# Varying a minibinder against ribonuclease P protein

The target was the ribonuclease P protein component from Burkholderiaceae.

Target sequence: MVRPSFGLPRSRKILKADAYASALRMRTCGQTAHFALHFCAHRPHVVQVRTITEPWPKIGLVVPKKLAKHAIRRNTVKRLTREYFRLHSAGLADGLWVVRLKAKVNQLPLTAGLKREWSLQLVDLFAQGVVFAEQFKSRSIPVKSVDEPVL

Starting binder: QYYLTDEEYIEEIYEAVKEDIMEAKSQEEVDAELKEVREYFKEMGWDFEKFLRRVEKYMRENQ

Predicted complex (target, then binder):
Amino acid sequence: MVRPSFGLPRSRKILKADAYASALRMRTCGQTAHFALHFCAHRPHVVQVRTITEPWPKIGLVVPKKLAKHAIRRNTVKRLTREYFRLHSAGLADGLWVVRLKAKVNQLPLTAGLKREWSLQLVDLFAQGVVFAEQFKSRSIPVKSVDEPVL
Amino acid sequence: QYYLTDEEYIEEIYEAVKEDIMEAKSQEEVDAELKEVREYFKEMGWDFEKFLRRVEKYMRENQ
Repeated sequence: MVRPSFGLPRSRKILKADAYASALRMRTCGQTAHFALHFCAHRPHVVQVRTITEPWPKIGLVVPKKLAKHAIRRNTVKRLTREYFRLHSAGLADGLWVVRLKAKVNQLPLTAGLKREWSLQLVDLFAQGVVFAEQFKSRSIPVKSVDEPVL
Repeated sequence: QYYLTDEEYIEEIYEAVKEDIMEAKSQEEVDAELKEVREYFKEMGWDFEKFLRRVEKYMRENQ
């Protein structure tokens, strides 16, 4: 039996515009043909009150309509990303992760082949991001008191 | 480990389709989008005709 794609709990989603902005200001920590990855490390020292009761890491998506005109294409990207995150978030550093569609996909046939290709790209994308994020896990360095995360 | 129900996921798609339809510049654009939705619902085993009736009602009410 083929199970439907599953959503990610609301607590794992980036909901606020300022959180998205914080992640998107970071240089990409991964890129593939269709996607870019941004990561903003969680700084418990800096934001203790707001983050104590919330699970980490969190995932956000930027899927511009000009790059993916039809709702099903945008939702397919979101679904595949959320599925990856749901299955693998335990291996991701605490912080804000944003996957951004960066190439036009309006004219690509939405086939099983394309969905498989996107799934493989997401694996590669996050593999790059994990390597980048390891510097925050292994350092256990006191957070800086500046207004943006140290990368 | 929470899963959205099929109903919640269908609702997310419906809201996105409404936005696209309101921005569409021709009936051909609307038809092309709904064709993709039909194929997706077939793949998922969801009732496209029920979904389409919701969309058509929205379009009539917002002319």

Nothing here was measured: every structure and every effect on binding is a computed prediction.

## L4M and E8D

Basically, L4M with E8D pushed predicted binding upward. In the binder's opening loop, L4 had only grazed the target's G7, whereas the longer, flexible M4 packed against the target's R82. Position 8, in helix 1, made no lasting contact as either acid, while the binder's E12 gained a hydrogen bond to the target's N75. The new packing may have helped, but neither substitution was tested alone. This variant became the template, the best design so far, on which the next variant was built and judged.

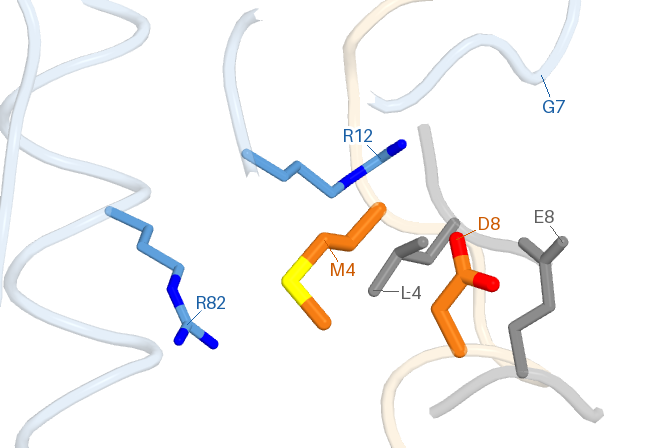
L4M and E8D near the target's G7, R12 and R82, with old side chains gray, new ones orange and target residues blue. Each close-up shows one of several predicted models, with close polar atoms joined by dashes; the text follows the consensus of the predictions, so the two can differ.

## Y9F and V37A

The pairing of Y9F and V37A was predicted to give a far worse binder. In the template, Y9 of helix 1 lay against the target's R79, and V37 of helix 2 against its I72. The variant, lacking a hydroxyl and some hydrophobic bulk, could not be placed reliably on the target, and either loss could have been responsible.

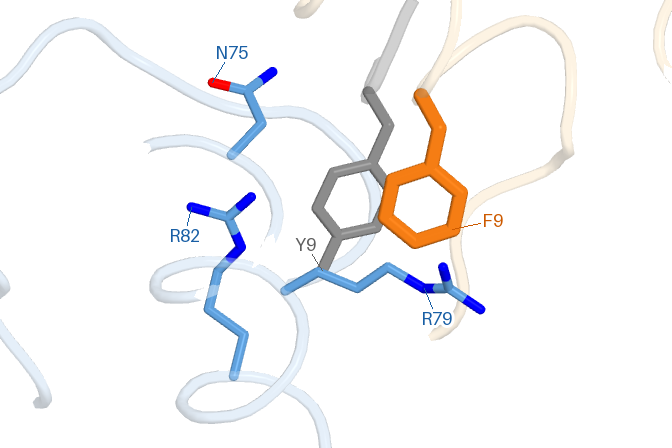
Y9F beside the target's N75, R79 and R82.

## A16E

The binder was altered by A16E, and its predicted grip tightened. A16, in helix 1, had simply rested on the target's A71. Glutamate kept that contact and added salt bridges to the target's R74 and K78, probably supplying a negative charge where these basic side chains could use one. The binder's M4 also picked up the target's L8. This variant became the template.

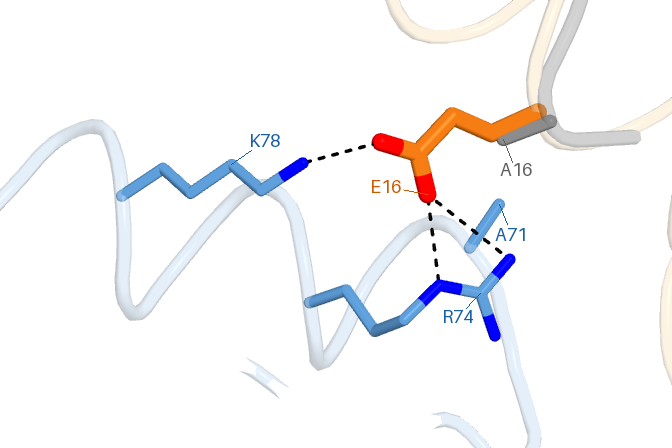
A16E with the target's A71, R74 and K78.

## E16Y

The binder bearing E16Y was predicted to stick far less well than the template. No dependable binding mode emerged. A bulky, neutral ring could not replace the salt bridges to the target's R74 and K78, and it may also have crowded the site.

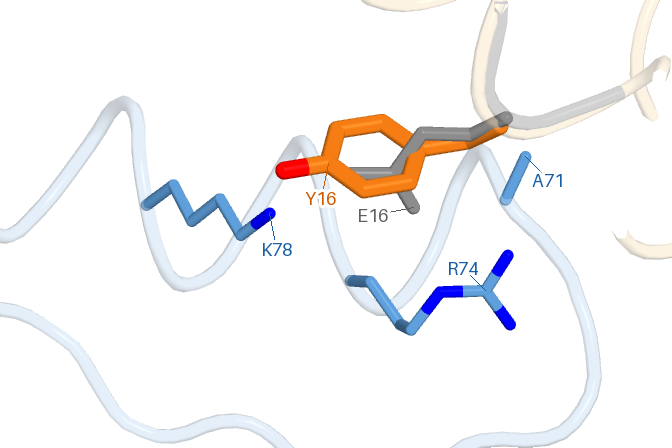
E16Y laid onto the template's pose, by the target's A71, R74 and K78.

## Y9R

Y9R pushed predicted binding sharply downward. The model found no convincing placement for this variant. Tyrosine had packed on the target's R79, so arginine presumably traded a useful aromatic surface for repulsion between like charges.

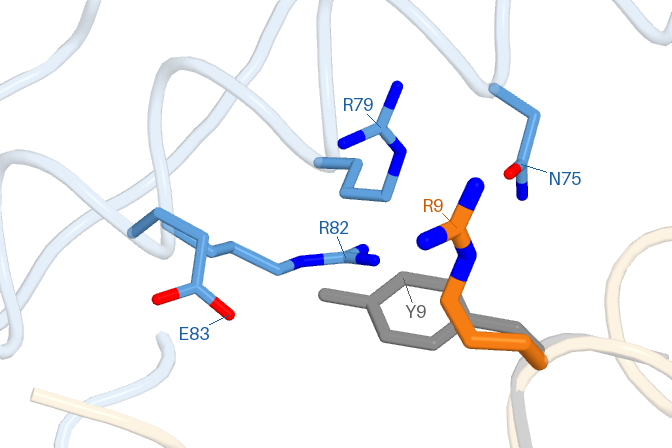
Y9R laid onto the template's pose, near the target's N75, R79, R82 and E83.

## Y2Q and E12H

Y2Q with E12H came out as a much poorer binder in the predictions. The template's Y2, in the opening loop, touched the target's S11, while E12, in helix 1, hydrogen-bonded to the target's N75 and formed a salt bridge with R82. With the ring and the negative charge both gone, the binder's position was uncertain.

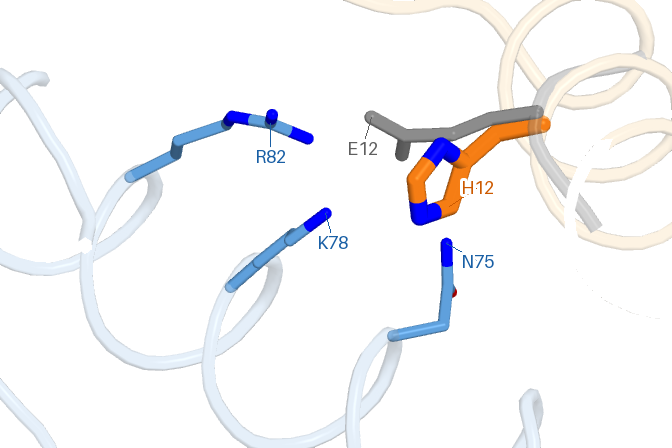
E12H laid onto the template's pose, by the target's N75, K78 and R82.

## D8E and I13L

D8E and I13L together loosened the predicted grip greatly. The binder's D8 had by now settled against the target's F6, and E8 reached further, packing on F6 and G7 and hydrogen-bonding to their backbone. In helix 1, L13 kept isoleucine's contacts with the target's I72 and N75 and added A71. However, the binder's V37 left I72, and E12 lost N75. Leucine's different branching may have disturbed the fit, though the contacts did not clearly explain so large a drop.

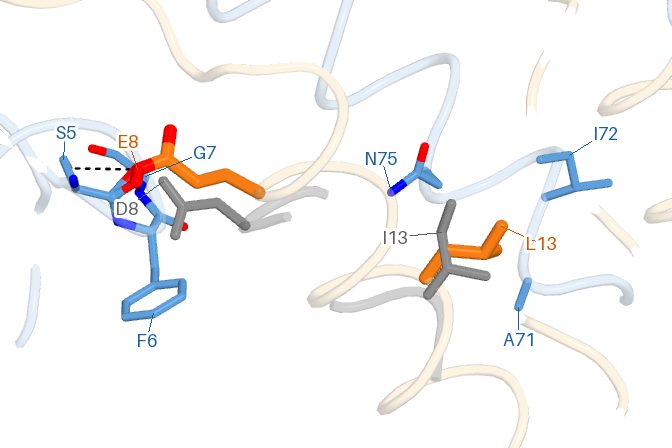
I13L and D8E with the target's S5, F6, G7, A71, I72 and N75.

## Y3W and E19Q

The binder bearing Y3W and E19Q was expected to stick about as well as the template. In the opening loop, Y3 had packed on the target's R86. The larger W3 also reached L8, R12, I59, R82 and F85, and formed a backbone hydrogen bond with L8. In helix 1, neutral Q19 gave up the salt bridge to the target's K65, and E12 lost its bond to N75. Gains and losses may have cancelled, and the template was kept.

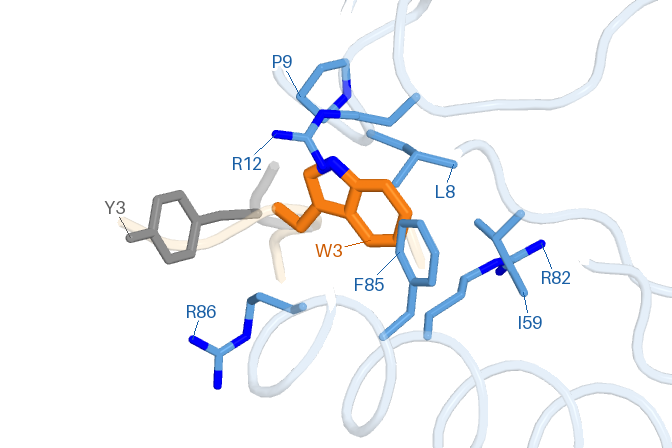
Y3W among the target's L8, P9, R12, I59, R82, F85 and R86.

## E43A

E43A drove predicted binding far downward. E43, in helix 2, had formed a salt bridge with the target's K115, whereas alanine made no persistent contact. The binder's E36 also stopped packing on the target's H70, although Y2 gained P9. The charge pair probably helped anchor this end of the helix.

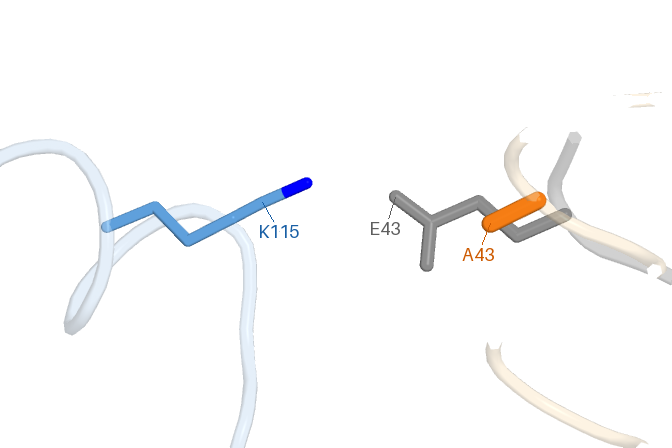
E43A opposite the target's K115.

## E12A

E12A was predicted to make a far weaker binder. Alanine could offer neither the salt bridge to the target's R82 nor the hydrogen bond to N75, and no reliable complex was obtained. Made alone, this substitution showed how much the design depended on E12.

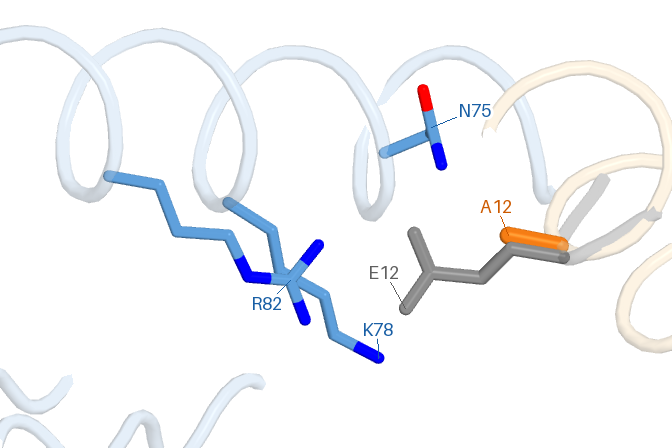
E12A laid onto the template's pose, by the target's N75, K78 and R82.

## Y2V and E12S

With Y2V and E12S, the computed grip slackened severely. Again the binder could not be located with confidence. Valine removed the ring that had touched the target's S11, and serine was short and uncharged where glutamate had reached the target's R82. Given the E12A result, the change at position 12 may have been enough.

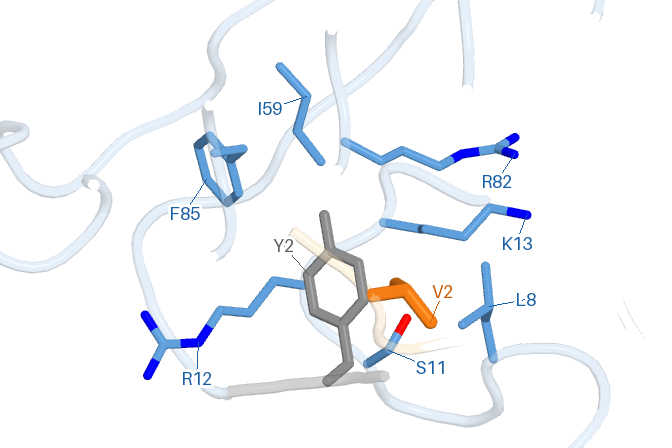
Y2V laid onto the template's pose, near the target's L8, S11, R12, K13, I59, R82 and F85.

## E16K and Y40D

The binder bearing E16K and Y40D was modelled as sticking far worse than the template. It had no trustworthy pose. Lysine reversed the charge facing the target's R74 and K78, while aspartate replaced a helix 2 tyrosine that had packed on the target's I72 and hydrogen-bonded to R79. Either change could have done the damage.

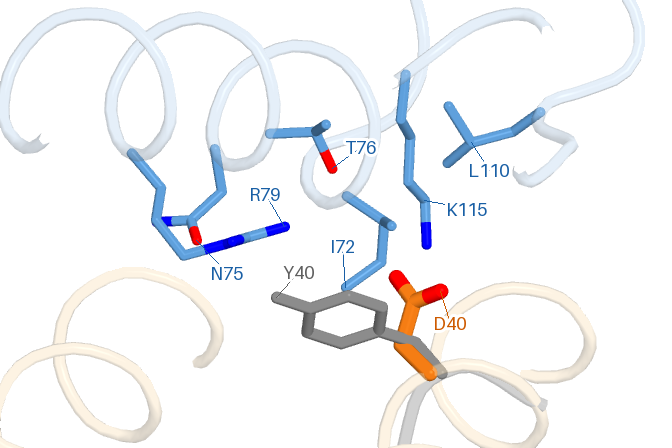
Y40D laid onto the template's pose, near the target's I72, N75, T76, R79, L110 and K115.

## E12D

E12D sent predicted binding steeply downward. Aspartate kept the charge but was shorter by a methylene group, and it only brushed the target's N75 and R82. The binder's Y3 and M4 also lost the target's R86 and L8, respectively. Reach apparently mattered as well as charge.

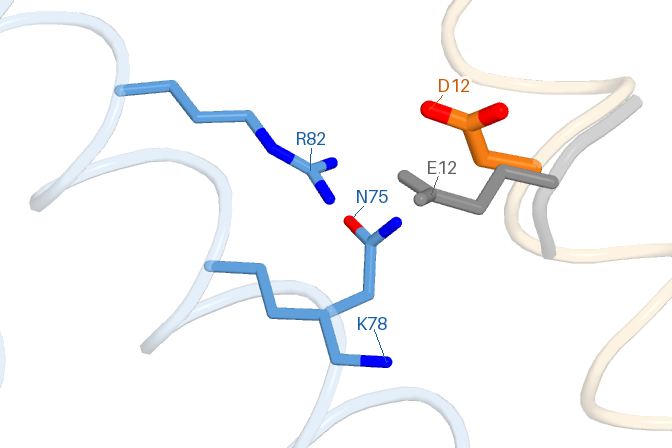
E12D with the target's N75, K78 and R82.

## E7F and E12D

The predictions marked E7F with E12D as a much worse binder. Position 7, in helix 1, had no stable target contact before or after. This time D12 did form a salt bridge with the target's R82, but the bond to N75 was absent and the binder's Y3 again left R86. A bridge from the shorter acid was seemingly no substitute for glutamate's fit.

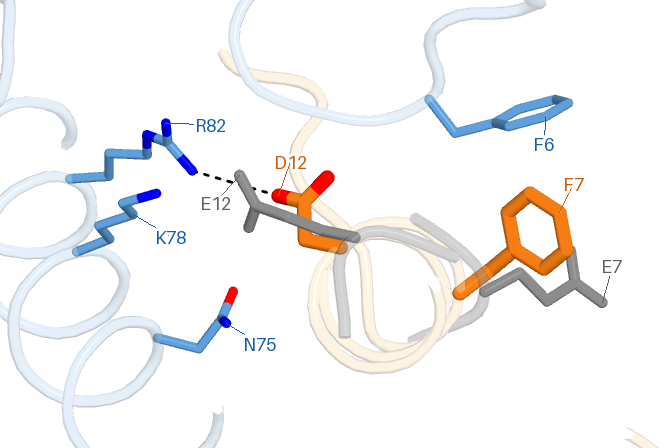
E12D and E7F near the target's F6, N75, K78 and R82.

## E12R and I13F

E12R and I13F weakened the predicted grip drastically. R12 of the binder lost glutamate's partners and put a positive charge near the target's K13. The bulkier F13 packed on the target's A71 and I72 but no longer N75. The binder shifted, with Y9 moving from the target's R79 to F6, and Y3 from R86 to G7. Repulsion and crowding were both plausible causes.

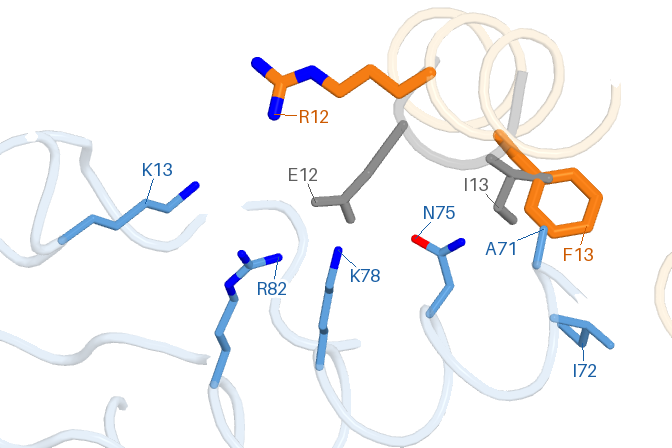
I13F and E12R with the target's K13, A71, I72, N75, K78 and R82.

## Y9A and Y40F

The binder bearing Y9A and Y40F was expected to hold far less well than the template. A9 lost tyrosine's packing on the target's R79. F40 still lay on the target's I72 but lacked the hydroxyl that had bonded to R79. Both substitutions thus withdrew from the same arginine, and their effects could not be separated.

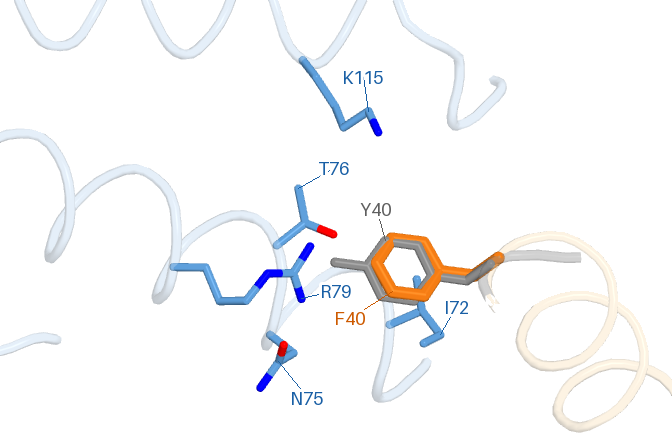
Y40F beside the target's I72, N75, T76, R79 and K115.

## E15K and D20N

Basically, E15K with D20N raised predicted binding. Both sat in helix 1, where position 15 made no lasting target contact with either charge. D20 had formed a salt bridge with the target's R74 and a hydrogen bond to the A71 backbone; neutral N20 bonded to the K69 backbone instead. The binder's Y2 and M4 gained backbone hydrogen bonds with the target's R10 and L8, and Y3 moved from R86 to P9. The binder's E12 lost its bond to N75, and E33 its packing on H70. Better seating of the opening loop may have outweighed these losses, though neither substitution could be credited alone. This variant became the template.

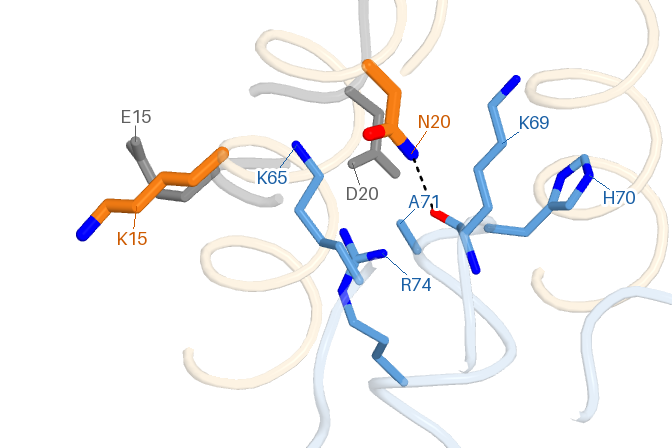
D20N and E15K with the target's K65, K69, H70, A71 and R74.

## I13V and E36W

I13V with E36W was computed to be a far poorer binder. The template's I13 packed on the target's I72 and N75, while E36, in helix 2, packed on H70 and I72 and formed a salt bridge with R73. The variant adopted a different pose, with W36 on the target's R79 and V13 just skimming R79 and R82. Together the substitutions probably undid the fit around I72.

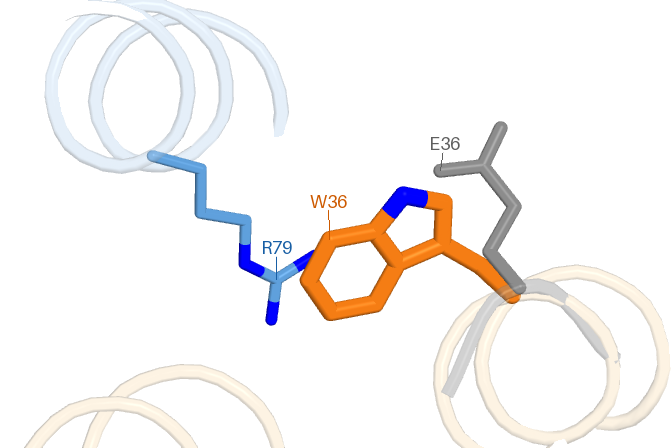
E36W by the target's R79, with the old binder laid onto the new pose.

## Y40A

The binder was altered by Y40A, and its predicted grip loosened greatly. In this template, Y40 packed on the target's I72 and hydrogen-bonded to N75. Alanine still touched I72 but offered far less surface and no hydroxyl, and the binder's D6 lost a salt bridge with the target's R79. Tyrosine's size, its hydroxyl or both seemed to matter.

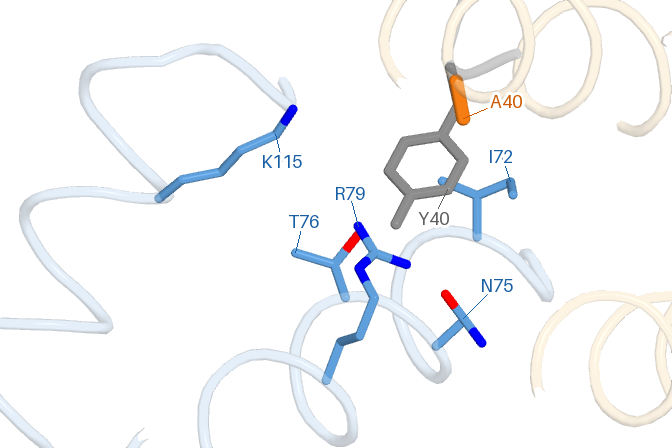
Y40A with the target's I72, N75, T76, R79 and K115.

## The final design

The best design carried L4M, E8D, E15K, A16E and D20N. It was predicted to bind far better than the starting binder, with a confidently modelled interface.

Final binder: QYYMTDEDYIEEIYKEVKENIMEAKSQEEVDAELKEVREYFKEMGWDFEKFLRRVEKYMRENQ

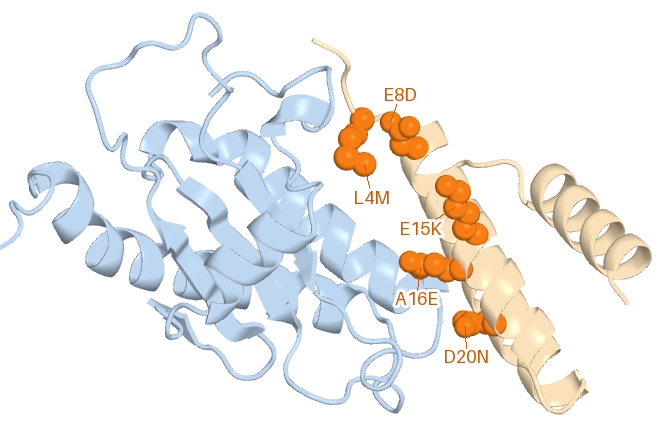
The final complex, with the target pale blue, the binder pale orange and the side chains that differ from the start as orange spheres.

## What this target wants from a binder

The predictions favored well-placed acids against this basic surface. Single substitutions supported glutamate at binder position 12 for the target's R82, at 16 for R74 and K78, and at 43 for K115. Not every acid was needed, since E15K and D20N came in together with a predicted gain.

They also favored keeping I13, V37 and Y40 around the target's I72, and Y9 against its R79. The evidence was direct for the tyrosines but came only from paired substitutions for I13 and V37. In the opening loop, the best design laid M4 against the target's L8, K13 and R82, with backbone hydrogen bonds to L8 and R10.

The changes to avoid, as modelled, were shortening E12 even to aspartate, removing the acid at 12, 16 or 43, placing a positive charge at 9, and trimming Y40 to alanine.